# Side-chain swaps in a minibinder against a bacterial four-helix bundle protein

Target sequence: MRDEVDKDEGGGVRDESEKDPSFPVSIPAEGKPRQDLRNRLKVYALRVLKLYDALPKRGAVHIITHQLARSGTSPLAHYREACRAKSNADFISKIEGGLQELDESDGWLELLVDGKYVPAKKLESLRAETNELISIFVTMVVNTKKRGKR

Starting binder sequence: MSYREIAMRAAESALELLEAARDGEITEEEYDREQERLARRGLREMGVPEESVEELARRVKEEVREEAGPGSPAEIAAAFYIALLRALRRQ

The site lies on the target's helices. It combines a hydrophobic patch (L99, I134, V138, V141, V142) with an acidic stretch (D103, D106, E110) and a lysine cluster (K145, K146, K149). The 91-residue starting binder meets it with helices 1 and 4. Every structure and binding outcome on this page comes from computation, and none has been measured.

Each trial is compared with the working design, the best sequence up to that point. Swaps always name binder residues.

## Trial 1: R86P

R86P is predicted to be deleterious. R86, on helix 4, forms a salt bridge with target D106, while proline makes no lasting contact. Nearby, binder R89 leaves target G107 and binder R90 loses its bridge to target E110. Proline removes both a charge and a backbone hydrogen-bond donor, so it may disturb the end of the helix. The starting sequence remains the working design.

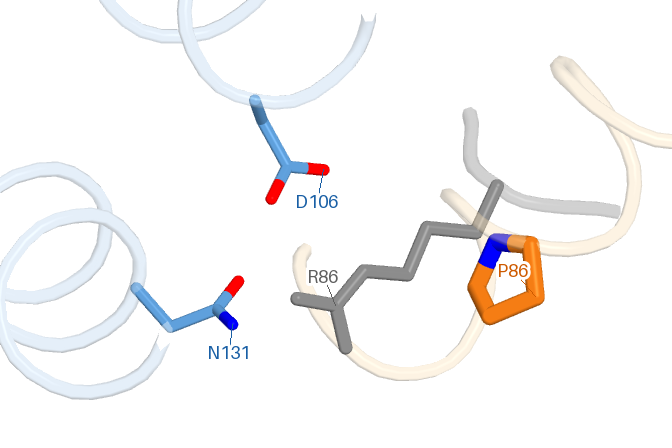
R86P near target D106 and N131, with the old side chain in gray, the new one in orange and target residues in blue. These views use one predicted model apiece and draw its polar contacts as dashes; a bond that most other predictions lack is treated as absent in the text.

## Trial 2: R4G and Y81S

With R4G and Y81S, the binder is predicted to bind far more weakly. R4, on helix 1, lies against target Q100 and hydrogen-bonds to it. Y81, on helix 4, covers target L99, I134 and V138, and both touches and hydrogen-bonds to D103. The variant cannot be placed reliably on the target. Glycine and serine probably leave too little side chain to fill this region, though their effects cannot be separated. Both swaps are dropped.

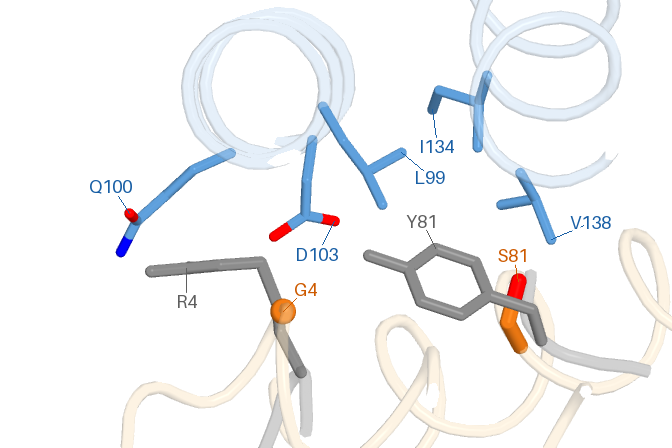
Y81S and R4G with target L99, Q100, D103, I134 and V138.

## Trial 3: A74K and A78L

This pair underperforms badly in silico. Both positions are on helix 4, where A74 grazes target T139 and N143, and A78 sits against S135 and V138. No dependable complex emerges for the variant. Leucine may crowd a close approach between helices, and lysine adds positive charge toward the target's lysine cluster, but either could be responsible. Neither is kept.

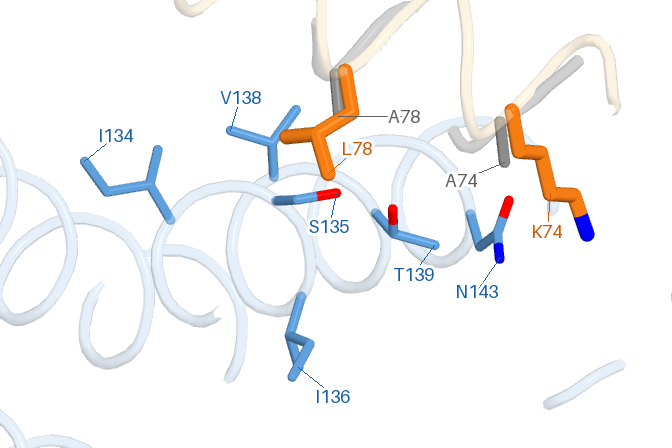
A78L and A74K, with the variant laid onto the earlier design's pose, near target S135, V138, T139 and N143.

## Trial 4: R4Y

R4Y is predicted to bind much more tightly. Where arginine contacts only target Q100, tyrosine rests against both Q100 and D103 and hydrogen-bonds to D103. The surrounding contacts rearrange: binder Y81 gives up D103, while binder L85 now touches it and binder R89 gains a salt bridge to it. A rigid ring tipped with a hydroxyl plausibly suits this spot because it offers a broad surface along with a polar partner for the aspartate. The variant becomes the working design.

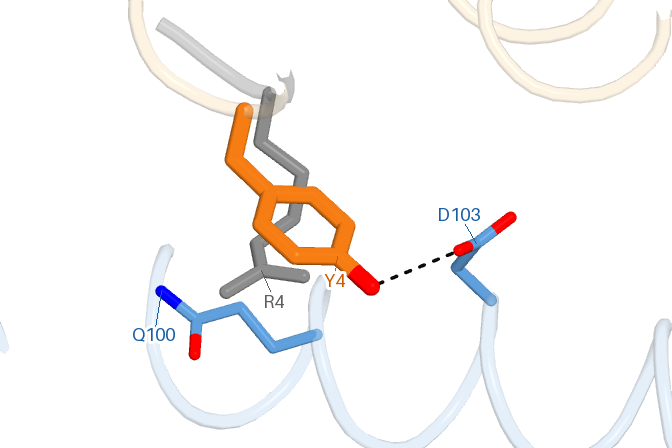
R4Y beside target Q100 and D103.

## Trial 5: E12Q, E67D, R86L and R89A

Together these swaps are predicted to be strongly deleterious, and the model finds no trustworthy pose. In the working design, E12 on helix 1 pairs with target K145. R86 bridges to target D106 and hydrogen-bonds to N131, and R89 bridges to D103, D106 and E110. E67, on helix 3, has no regular partner. Removing charges that complement both ends of the site is the likely cause, although no single swap is isolated. The set is discarded.

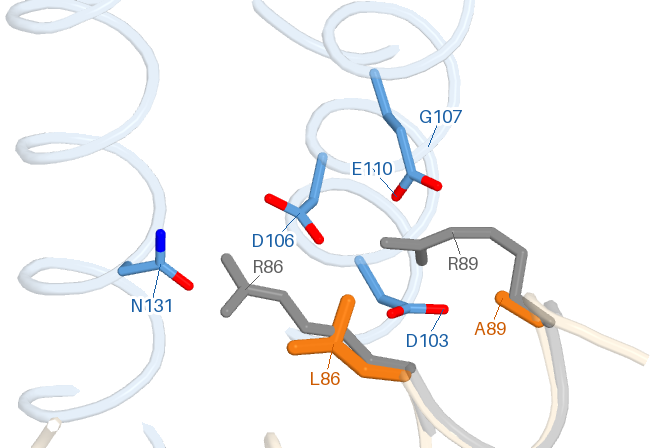
R89A and R86L, with the variant laid onto the earlier design's pose, near target D103, D106, G107, E110 and N131.

## Trial 6: L15V and E67R

The variant with L15V and E67R outperforms the working design in silico. At position 15 on helix 1, valine only brushes target V142 and K146, as leucine does. R67 comes just within reach of target N131, while binder A78 loses contact with V138. These small shifts do not explain the gain, and it cannot be assigned to either swap. Both are carried forward.

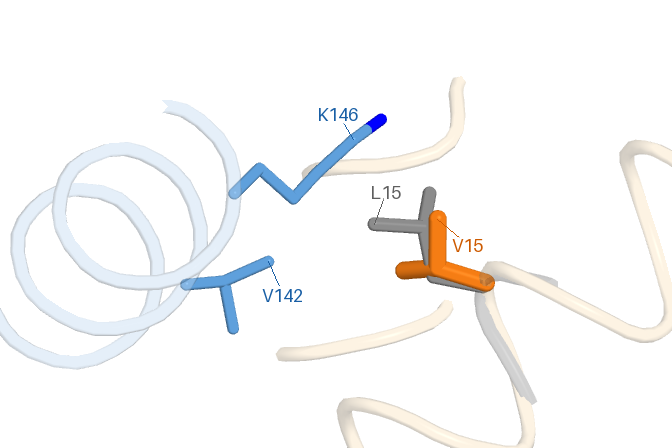
L15V beside target V142 and K146.

## Trial 7: A78I

A78I alone is predicted to weaken binding sharply. Isoleucine keeps alanine's contact with target S135 and adds V138, but other pairs come apart: binder E12 with target K149, binder A74 with T139, and binder I82 with N131. The bulkier, branched side chain seems to act as a wedge, gaining a local contact while holding its neighbors off the target. Alanine stays.

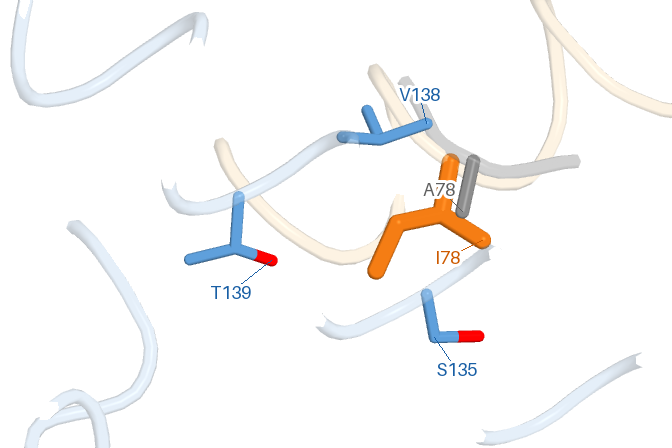
A78I with target S135, V138 and T139.

## Trial 8: E66R

E66R is predicted to be neutral. Neither glutamate nor arginine at this helix 3 position engages the target. Elsewhere, binder E12 loses target K149, R86 loses its hydrogen bond to N131, and R89 lies less closely against D106. Those details may be dispensable, since the outcome hardly moves. The swap is not adopted.

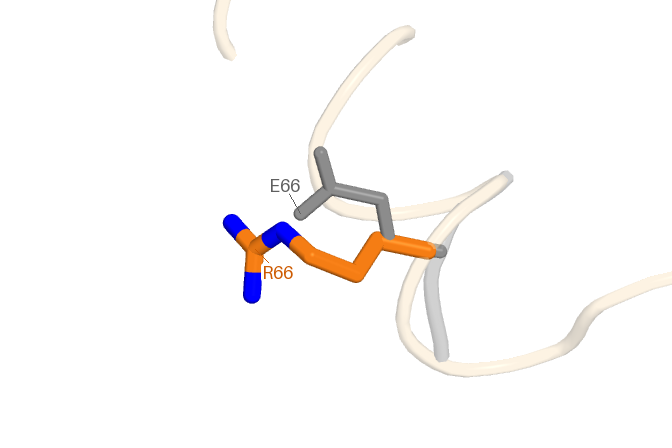
E66R, with no target residue close enough to be drawn.

## Trial 9: Y4F, E12R, Y81N and R89K

This combination is predicted to bind far more weakly, and its position on the target is uncertain. Y4F removes the hydroxyl that bonds to target D103. E12R puts a positive charge where glutamate pairs with target K145 and K149. Y81N takes the ring off target L99, I134 and V138. R89K keeps the charge facing the acidic stretch but loses arginine's broad hydrogen-bonding group. Any of these could contribute, and all are dropped.

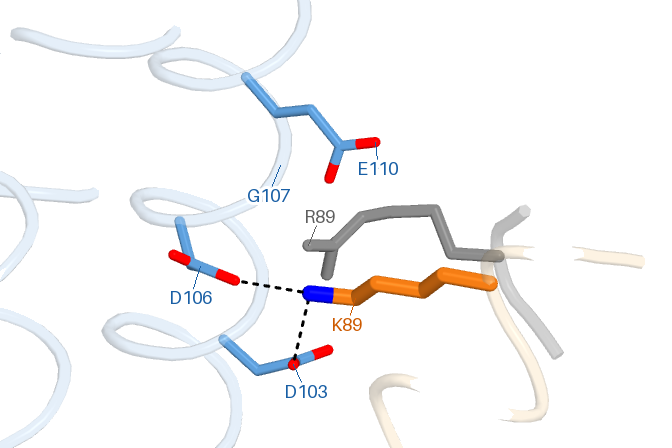
R89K near target D103, D106, G107 and E110.

## Trial 10: R65H

In silico, R65H performs about the same as the working design. This helix 3 position has no persistent target contact with either side chain, which probably explains the tolerance. R65 is retained.

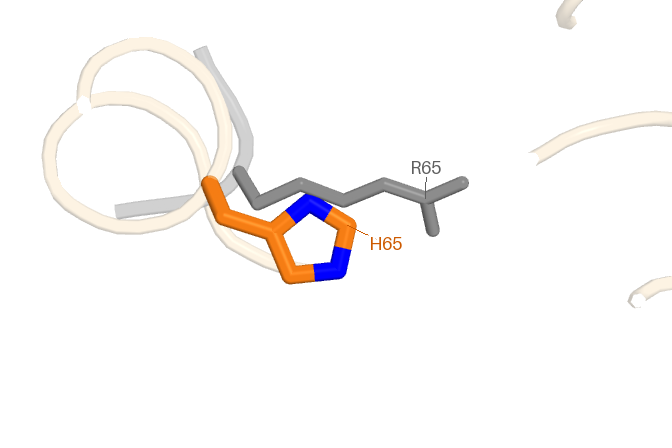
R65H, with no target residue near enough to appear.

## Trial 11: A74L and A78F

A74L with A78F is predicted to be highly deleterious. L74 touches target T139 just as alanine does. F78 extends from target S135 to N131 and I134, the very residues that binder I82 now loses. The ring appears to displace its neighbor. That echoes the crowding inferred for A78I, although a contribution from L74 cannot be excluded. Both alanines stay.

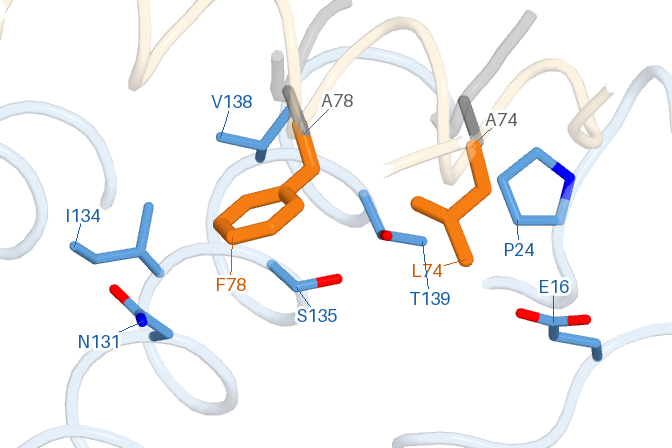
A78F and A74L with target residues including N131, I134, S135, V138 and T139.

## Trial 12: V15M, A74E, F80M and L88K

With these swaps the binder is predicted to bind more tightly. M15 settles against target V142 and K146, which valine only skims. E74 keeps the contact with target T139 and adds a salt bridge to K146. Positions 80 and 88, on helix 4, stay clear of the target before and after. Binder A78 regains target V138, while E12 loses K149 and I82 loses N131.

Methionine's flexible reach and glutamate's charge both suit the area around K146, so they are plausible contributors, but the gain belongs to the set. All four swaps enter the working design.

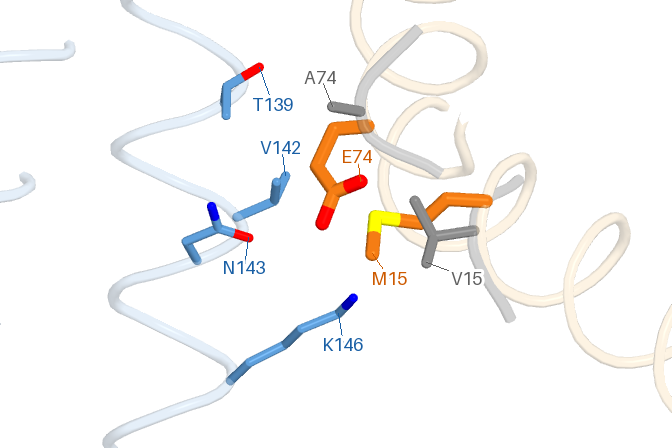
A74E and V15M with target T139, V142, N143 and K146.

## Trial 13: Y4R, A7V, E45A and E74A

This set underperforms by a wide margin in silico. R4 still lies against target Q100 and D103, with a salt bridge to D103 replacing tyrosine's hydrogen bond. A74 keeps target T139 but cannot pair with K146, and binder R67 loses a hydrogen bond to N131. Positions 7 (helix 1) and 45 (helix 2) make no stable target contact in either form.

The result agrees with the preference for tyrosine in trial 4 and suggests that a salt bridge is not automatically an upgrade, though the other swaps may share the cost. The working design is unchanged.

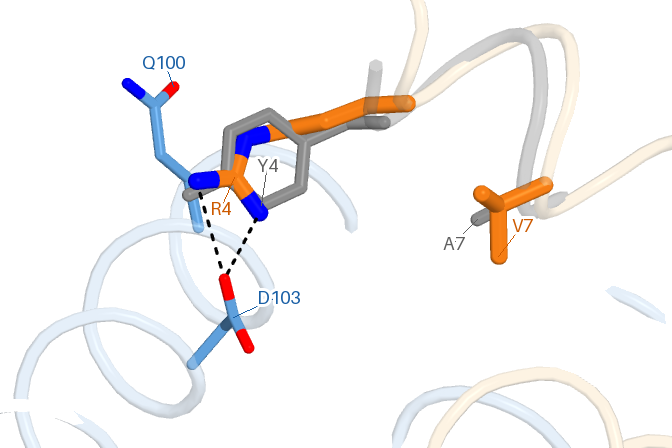
Y4R and A7V near target Q100 and D103.

## Trial 14: Y4R, A78L, I82L and R86K

Predicted binding is much weaker with these swaps, and no convincing complex forms. They replace the tyrosine at target Q100 and D103, enlarge the alanine facing S135 and V138, reshape the side chain on I134, and shorten the one reaching D106 and N131. Earlier trials make Y4R and A78L the likelier causes, so this says little about I82L or R86K individually. None is kept.

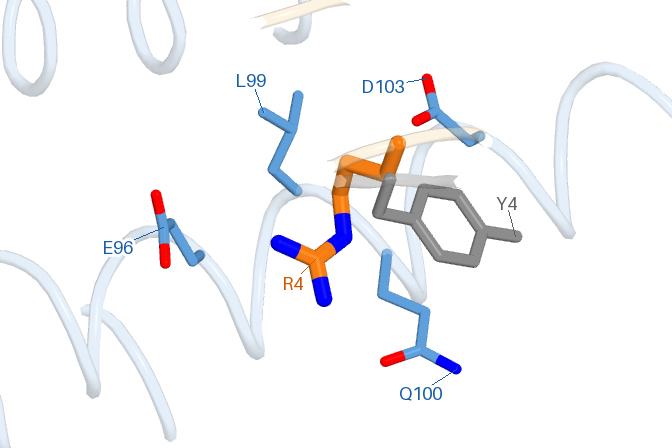
Y4R with target E96, L99, Q100 and D103.

## Trial 15: A21V

A21V makes essentially no difference to predicted binding. Position 21 is on helix 1, but neither alanine nor valine engages the target, and the extra bulk seems to be accommodated. The working design keeps A21.

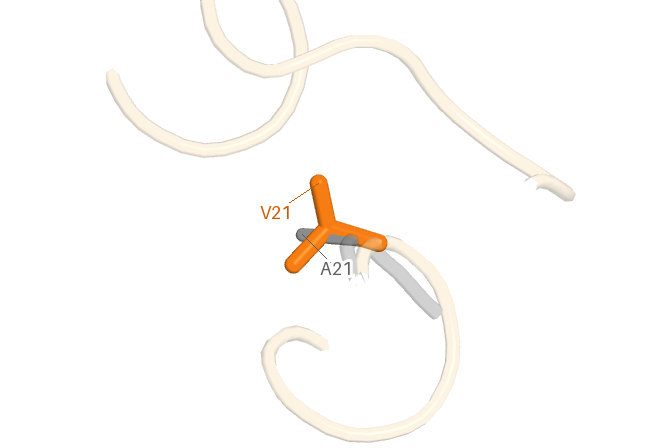
A21V, with no target residue within drawing range.

## Trial 16: E16D

The shortening swap E16D is predicted to be neutral. E16, on helix 1, bridges to target K149 in the starting design but only grazes it in the working design. Aspartate loses even that contact, which appears to contribute little by this stage. E16 stays.

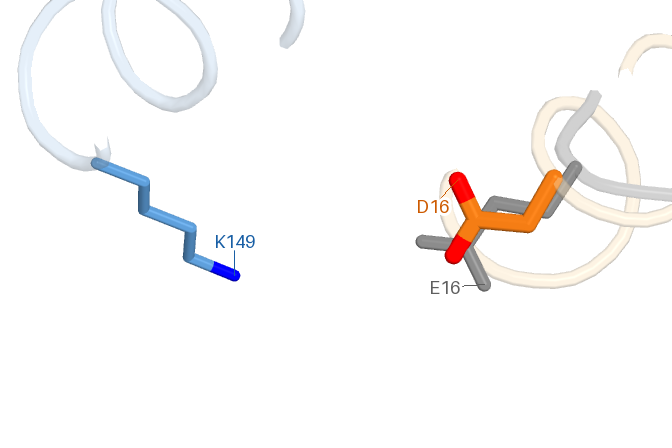
E16D near target K149.

## Trial 17: R89F

R89F is predicted to be strongly deleterious. Arginine forms salt bridges with target D103, D106 and E110 and lies against D106 and G107, whereas phenylalanine makes only glancing contact with D103. Binder L85 also loses target D103 and R67 loses its bond to N131. A new contact between binder E74 and target N143 does not compensate. An uncharged ring seems poorly matched to this acidic surface, and the swap is rejected.

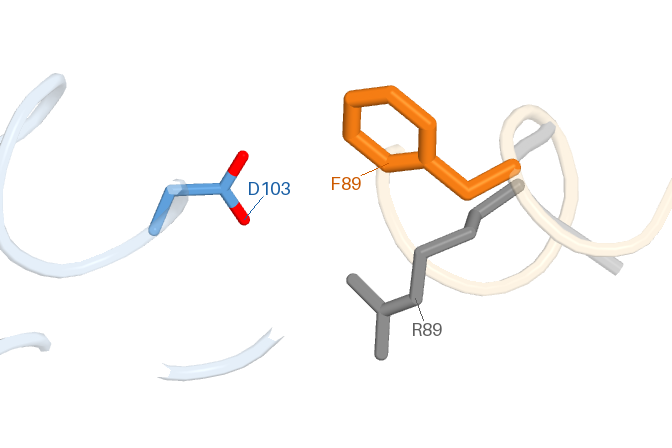
R89F near target D103, with the old binder laid onto the new pose.

## The final design

The best design overall comes from trial 12. It differs from the start by R4Y, L15M, E67R, A74E, F80M and L88K. It is predicted to bind far more tightly than the starting binder, and its interface is modelled with confidence.

Final binder sequence: MSYYEIAMRAAESAMELLEAARDGEITEEEYDREQERLARRGLREMGVPEESVEELARRVKEEVRERAGPGSPEEIAAAMYIALLRAKRRQ

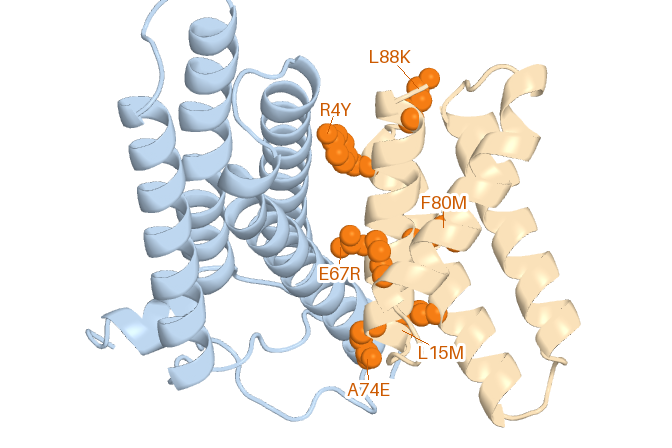
The whole final complex, with the target in pale blue, the binder in pale orange and side chains that differ from the start as orange spheres.

## What this target wants from a binder

The predictions favor a hydrophobic center flanked by complementary charges. In the center, binder M8, Y81 and I82 cover target L99, I134, V138 and V141, although none of them is swapped alone. Position 78 favors a small side chain against target S135 and V138: every variant larger than alanine there does much worse, including isoleucine by itself.

At the acidic end, the predictions favor tyrosine at binder position 4, against target Q100 and D103, and arginines at 86 and 89. R89 spans target D103, D106 and E110, with binder R90 also pairing with E110. At the lysine end, the best design presents glutamates at 12, 19 and 74 to target K145 and K146, and methionine at 15 to V142 and K146. Support for E74, M15 and R67, which bonds to target N131, comes only from combined swaps.

The predictions argue against bulk at 78, proline at 86, a return to arginine at 4, and uncharged replacements for R89. Sets that shrink Y81 or remove the negative charge at 12 also fare poorly. The swaps tried at peripheral positions 16, 21, 65 and 66 leave predicted binding about the same.